Biochemist: What surface does the binder cover on this target, a putative ribonuclease Z from Clostridium?

Target: MVLGEERRGIYLSVITDTRPIESIKKFIKDSDLFICEGTYGKDEDIEKAIKNKHMTFREAANLAKEAKVKKMLLTHFTPAMLEPAEYLENAKEVFENTIIGEDRMIFNLNFEEDKNFQQK

Starting binder: LSLSLKELANGIPIRVTLLPDDKILILVIKNGKIIKQILIDQNKGILYRREIDDKGNVKETVEQ

A model of the two together, with the target as the first chain:
């Protein structure tokens, strides 16, 4: 047993207004909740994402998967995206434990495995 | 914004609330009482941290 038993606080990360650069993976590694921008839902918007230094849903999900986070919450959508959930599968296809963020959502996190996503 | 928070502590519940205007409110709750609040602006970073003692006294640190 080696590098030991991580102890443990709850680890939260928030990433917005950036391209998915390599250093981010180390920064967010093993987050219990990874809150990430999903400015663009469609893969076809990749050129906009690159130009405006944002991310698509799929790009955020690749970060989450590679960094081995436990749950990803997408936020910070372009105002033009009326129904972010319409594109959720673009993220879930890569990282299944992805949730679309909405104002007033509440997440209760506990070390003992809190699976309590509180619904309104 | 790239922000990383290690909040605690074995078995202490943390509540994360999404608020309007790109705000995120983090509460640390011990024995049914809020002992810490962190307000984050997704564009600016942490706006303040508040620590609340057993008597309800608040110590606030403004981070930006």

Structural biologist: Mainly the target's strands around Leu12 and Phe107, which pair backbone to backbone with the binder's first two strands. All structures and effects here are predicted, with outcomes drawn from a computed assessment of the interface rather than from measurement.

Biochemist: Each round alters the template, the best binder so far. What about leucine 5 to histidine with isoleucine 26 to tyrosine?

Structural biologist: The modelled interface deteriorates sharply. Both original residues meet target Leu12, Leu5 through its backbone and Ile26 by packing. The variant has no reliable placement, perhaps because polar rings suit that greasy spot poorly.

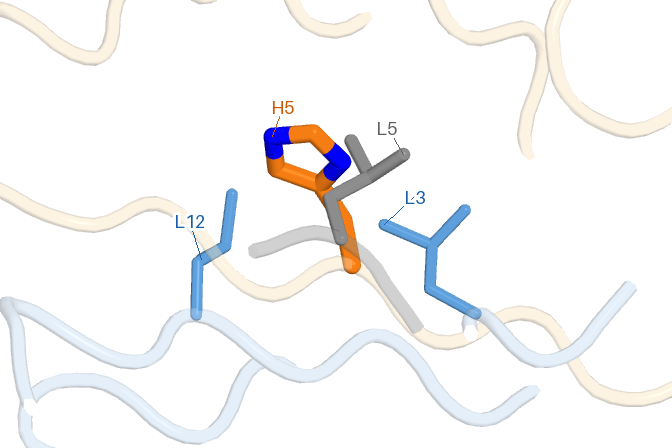
Leucine 5 to histidine near target Leu3 and Leu12, with the old side chain gray, the new orange and target residues blue. In every panel, a dashed line is a polar contact in that particular model; the text counts only contacts that most of the models share.

Biochemist: Leucine 8 to methionine and asparagine 10 to glutamate?

Structural biologist: These are expected to help greatly, and the variant becomes the template. Leu8 only grazed the target, whereas flexible Met8 lies against target Tyr11. Glu10 just brushes target Arg8, though their charges may attract. Either substitution could be responsible.

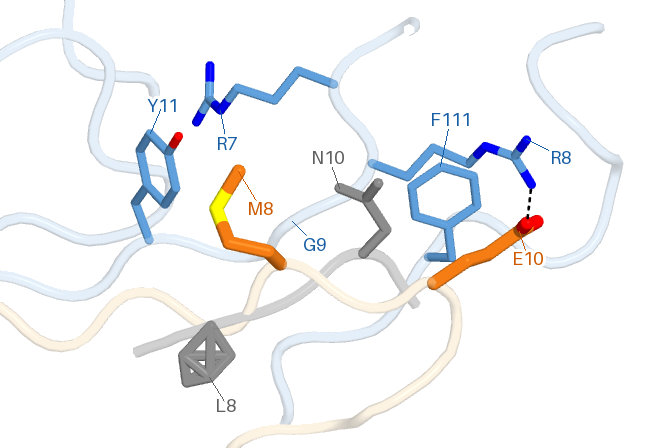
Leucine 8 to methionine and asparagine 10 to glutamate near target Arg8 and Tyr11, with the old binder overlaid on the new pose.

Biochemist: Serine 2 to glycine, plus glutamate 10 to leucine?

Structural biologist: The modelled interface deteriorates. Neither position has a firm contact before or after, so contacts explain little. Glycine may loosen the binder's first strand.

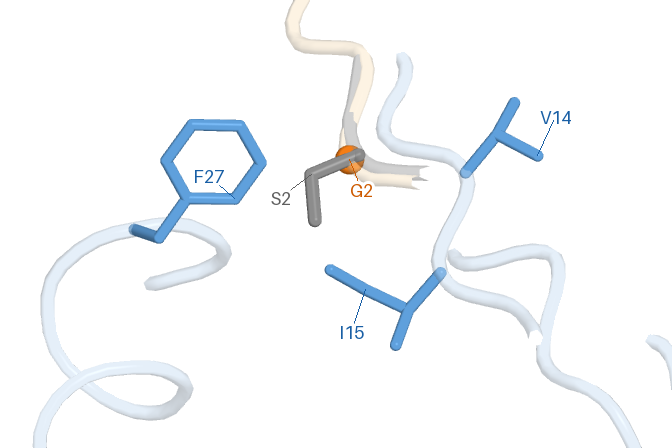
Serine 2 to glycine beside target Val14, Ile15 and Phe27.

Biochemist: Valine 16 to phenylalanine with aspartate 22 to valine?

Structural biologist: That is expected to hurt badly, leaving no trustworthy pose. Val16 sat against target Leu12 and paired with target Phe107, where a ring may not fit. Asp22's contact with target His76 could also matter.

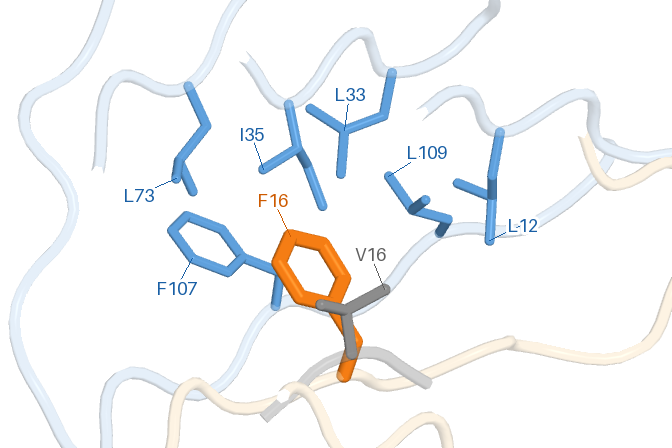
Valine 16 to phenylalanine among target Leu12, Leu33 and Phe107.

Biochemist: How about leucine 3 to lysine and valine 16 to isoleucine?

Structural biologist: The modelled interface deteriorates greatly, which the added contacts don't explain. Leu3 skimmed target Val14, while Lys3 forms a salt bridge with target Asp17. Ile16 keeps valine's contacts and adds packing on target Phe107 and Leu109.

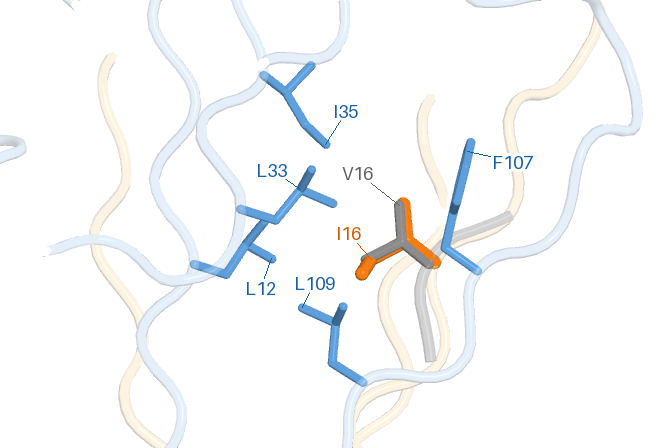
Valine 16 to isoleucine near target Leu12, Phe107 and Leu109.

Biochemist: Isoleucine 14 to threonine and arginine 15 to tyrosine?

Structural biologist: They are expected to hurt considerably. Smaller, polar Thr14 keeps the backbone bond to target Leu109 but loses isoleucine's packing on target Ile10, Leu12 and Leu109. Tyr15 rests on target Asn108 without arginine's hydrogen bond. Both losses plausibly count.

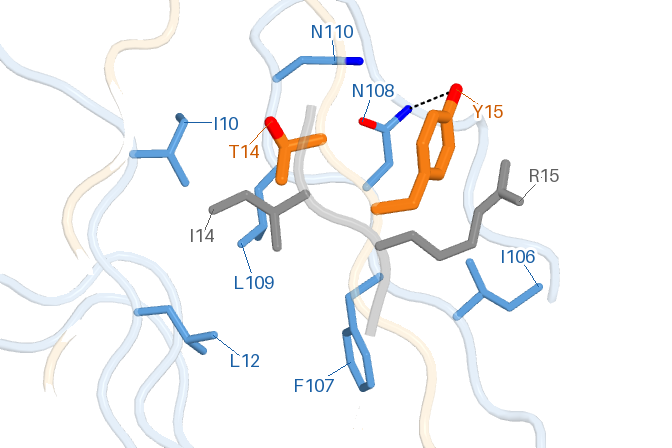
Isoleucine 14 to threonine and arginine 15 to tyrosine near target Ile10, Asn108 and Leu109.

Biochemist: Leucine 5 to methionine with leucine 18 to lysine?

Structural biologist: The modelled interface deteriorates. Met5 bonds to the backbone of target Leu12, and Lys18 gains a salt bridge to target Asp103. But Leu18's packing on target Leu73, Gly101 and Met105 disappears, and the charge pair may be poor compensation.

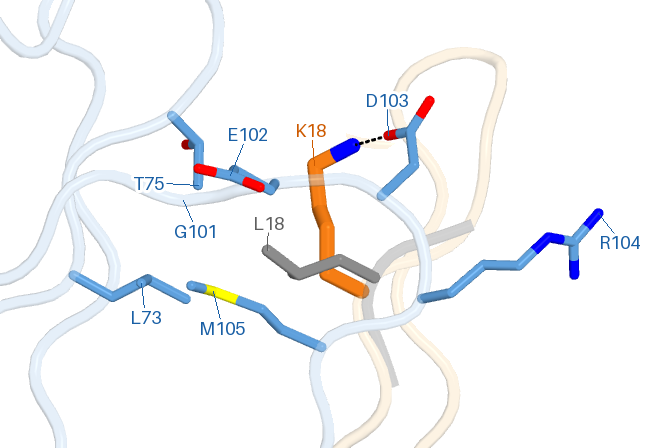
Leucine 18 to lysine near target Leu73, Asp103 and Met105.

Biochemist: Suppose we shorten two side chains, glutamate 10 to aspartate and glutamine 42 to asparagine.

Structural biologist: That is expected to hurt a lot. Asp10 loses the faint contact with target Arg8. Asn42 gains a backbone bond to target Thr16 but loses the hydrogen bond to target Thr75, so reach may matter.

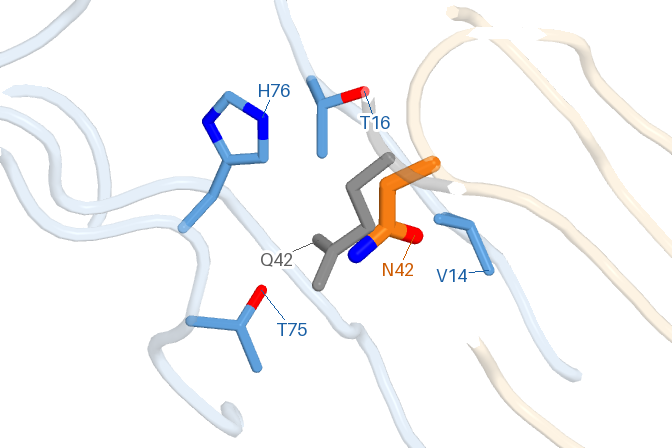
Glutamine 42 to asparagine beside target Thr16, Thr75 and His76.

Biochemist: Lysine 6 to arginine and proline 13 to isoleucine?

Structural biologist: The modelled interface improves, and both enter the template. Arg6 lies on target Tyr11 as lysine did, while position 13 moves from target Asn110 to Asn108. Isoleucine suits a strand better than proline, which may contribute, though the effects aren't separated.

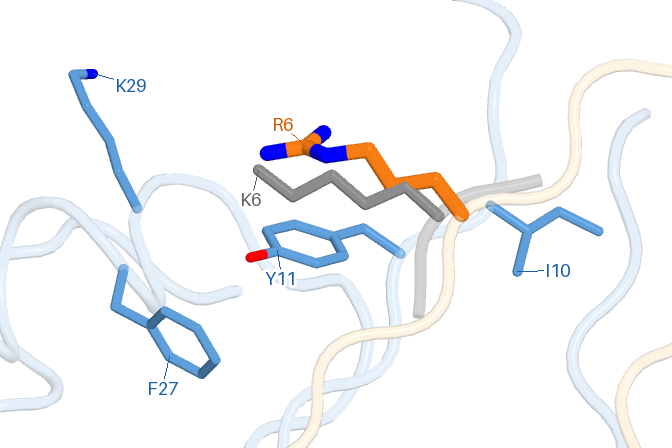
Lysine 6 to arginine near target Tyr11 and Phe27.

Biochemist: Then arginine 6 to phenylalanine with leucine 19 to valine?

Structural biologist: The modelled interface holds level, so the template stays. Phe6 still covers target Tyr11 and adds target Gly9, suggesting that positive charge is dispensable there. Either residue at 19 scarcely reaches target Asp103.

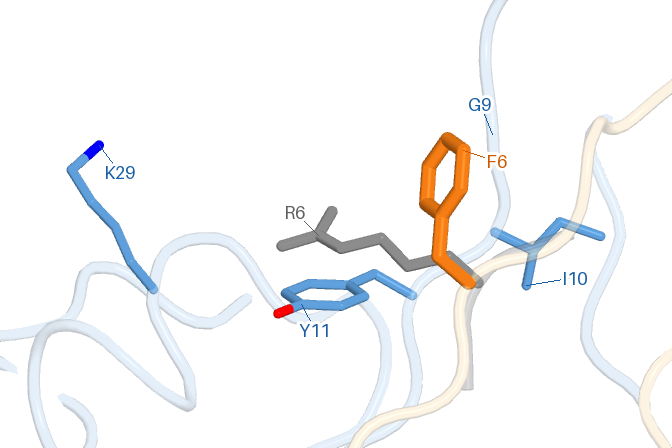
Arginine 6 to phenylalanine beside target Gly9 and Tyr11.

Biochemist: Isoleucine 14 to tryptophan and arginine 15 to histidine?

Structural biologist: These are expected to hurt severely. Trp14 keeps isoleucine's contacts and adds target Leu12, but may be too bulky. His15 stays on target Ile106 while losing arginine's packing and hydrogen bond with target Asn108.

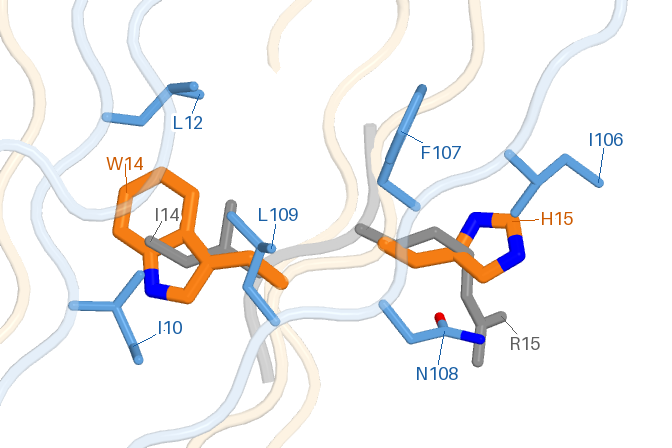
Isoleucine 14 to tryptophan and arginine 15 to histidine near target Leu12, Ile106 and Asn108.

Biochemist: Leucine 5 to valine and isoleucine 14 to valine?

Structural biologist: The modelled interface is essentially unchanged, and neither is kept. Val5 preserves packing and pairing with target Leu12, and Val14 still contacts target Ile10 and Leu109. Smaller aliphatic side chains apparently suffice.

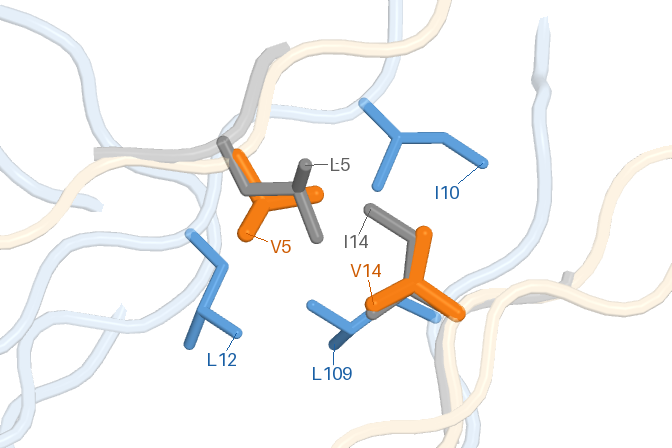
Leucine 5 to valine and isoleucine 14 to valine near target Ile10, Leu12 and Leu109.

Biochemist: Glycine 11 to leucine, together with leucine 18 to arginine?

Structural biologist: The modelled interface deteriorates drastically, with no dependable pose. Arginine brings charge where Leu18 nestled against target Leu73 and Met105. Gly11 had no stable contact, but its loop may need glycine's flexibility.

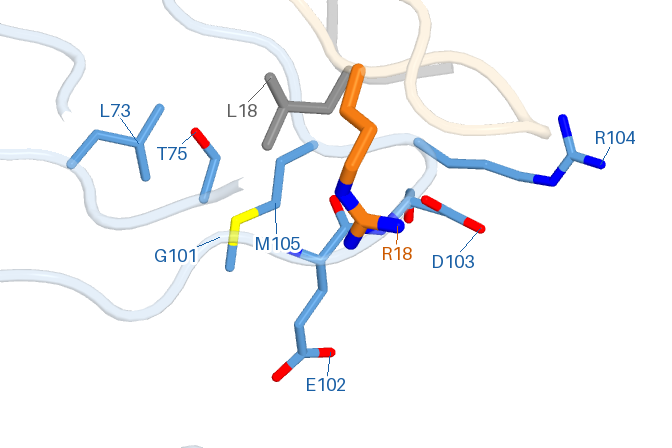
Leucine 18 to arginine near target Leu73 and Met105, with the variant overlaid on the earlier pose.

Biochemist: Leucine 5 to tryptophan and valine 16 to glutamine?

Structural biologist: The pair is expected to hurt heavily, and the binder finds no convincing position. Both original side chains pressed on target Leu12, which probably accommodates bulk or polarity poorly.

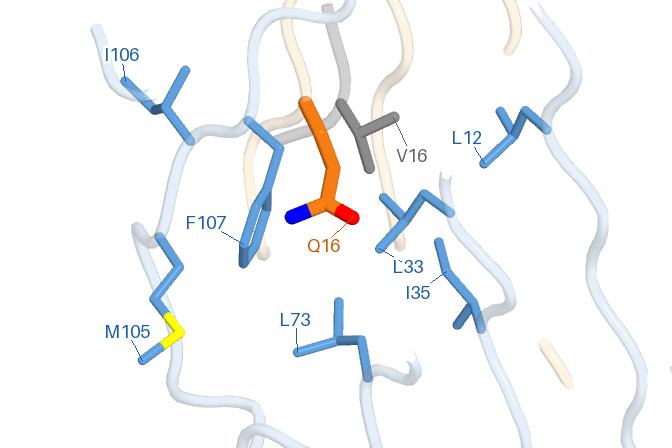
Valine 16 to glutamine near target Leu12 and Phe107, with the variant overlaid on the earlier pose.

Biochemist: Methionine 8 back to leucine, with isoleucine 14 to arginine?

Structural biologist: The modelled interface deteriorates markedly, and the binder shifts. Position 8 moves from target Gly9 to Leu12 and Phe107. Arg14 pairs with target Val14 instead of Leu109, possibly because its charge is unwelcome in isoleucine's hydrophobic site.

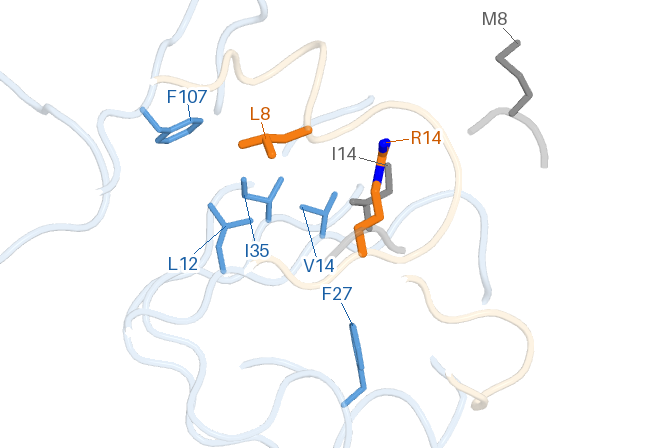
Methionine 8 to leucine and isoleucine 14 to arginine near target Leu12, Val14 and Phe107, with the old binder overlaid on the new pose.

Biochemist: Leucine 5 to valine again, now with methionine 8 to lysine?

Structural biologist: They are expected to make little difference, so the template stands. Val5 again retains target Leu12. Lys8 only brushes target Gly9 and Phe111, so methionine's packing on that glycine seems expendable.

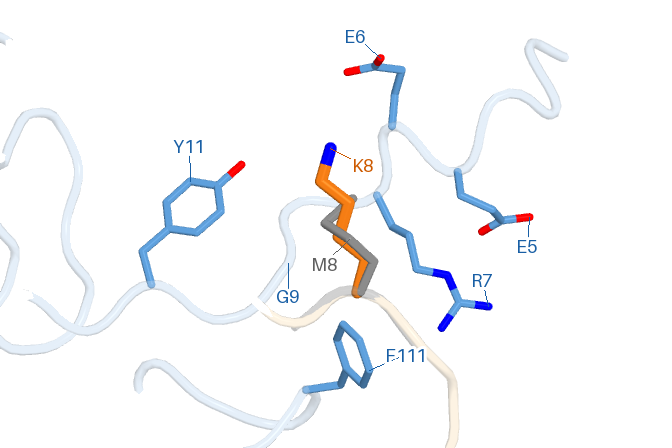
Methionine 8 to lysine near target Gly9 and Phe111.

Biochemist: Methionine 8 to proline and leucine 47 to isoleucine?

Structural biologist: These are expected to help, and both join the template. Their own contacts don't explain it, since Pro8 merely grazes target Gly9 and Ile10, and position 47 has no lasting contact either way. Elsewhere, binder Ser4 and Asp22 gain hydrogen bonds to target Tyr11 and His76, perhaps because proline stiffens the backbone.

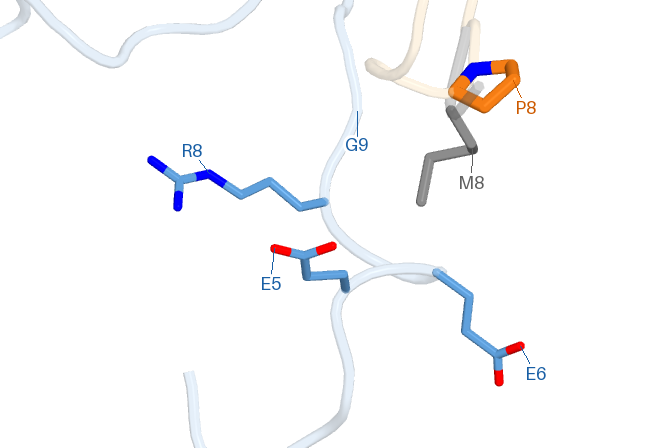
Methionine 8 to proline near target Arg8 and Gly9.

Biochemist: Leucine 18 to aspartate with leucine 19 to isoleucine?

Structural biologist: The modelled interface deteriorates steeply. Asp18 keeps the backbone bonds to target Arg104 and Met105, but of leucine's packing only target Glu102 remains, a like charge. Position 19 stays peripheral, so aspartate is the likelier cause.

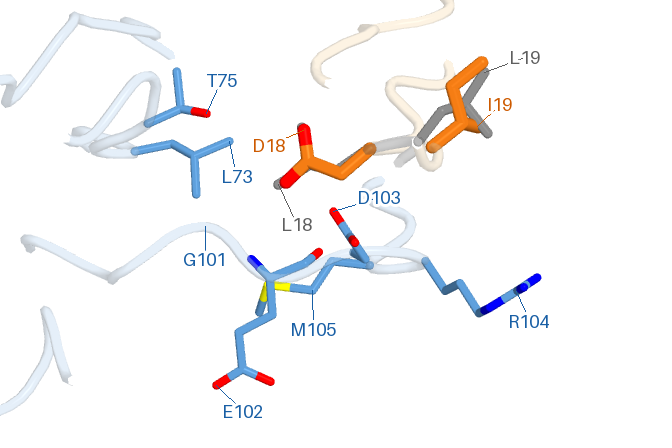
Leucine 18 to aspartate and leucine 19 to isoleucine near target Leu73, Glu102 and Met105.

Biochemist: Which design comes out best overall?

Structural biologist: The one carrying Arg6, Pro8, Glu10, Ile13 and Ile47. Its interface is confidently predicted and far better than the starting one.

Final binder: LSLSLREPAEGIIIRVTLLPDDKILILVIKNGKIIKQILIDQNKGIIYRREIDDKGNVKETVEQ

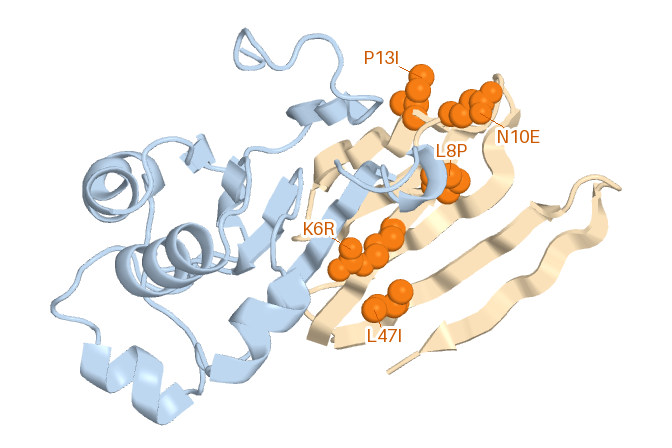
The final complex, with the target pale blue, the binder pale orange and side chains that differ from the start as orange spheres.

Biochemist: So what does this target want from a binder?

Structural biologist: The predictions favor two strands, one pairing with target Ile10 through Thr16 and the other with target Arg104 through Leu109. They favor compact aliphatic side chains along them: leucine or valine at binder position 5, isoleucine or valine at 14, valine at 16, and leucine at 18 against target Leu73 and Met105. They also favor keeping binder Arg15 and Gln42, which hydrogen bond to target Asn108 and Thr75, and Glu10 in the loop. Binder positions 6 and 8 allow more variety.

Because substitutions come in pairs, individual preferences remain inferences. Still, the predictions argue against large rings or polar groups at 5, 14 and 16, against charge at 18, and against trading hydrophobic packing for a salt bridge.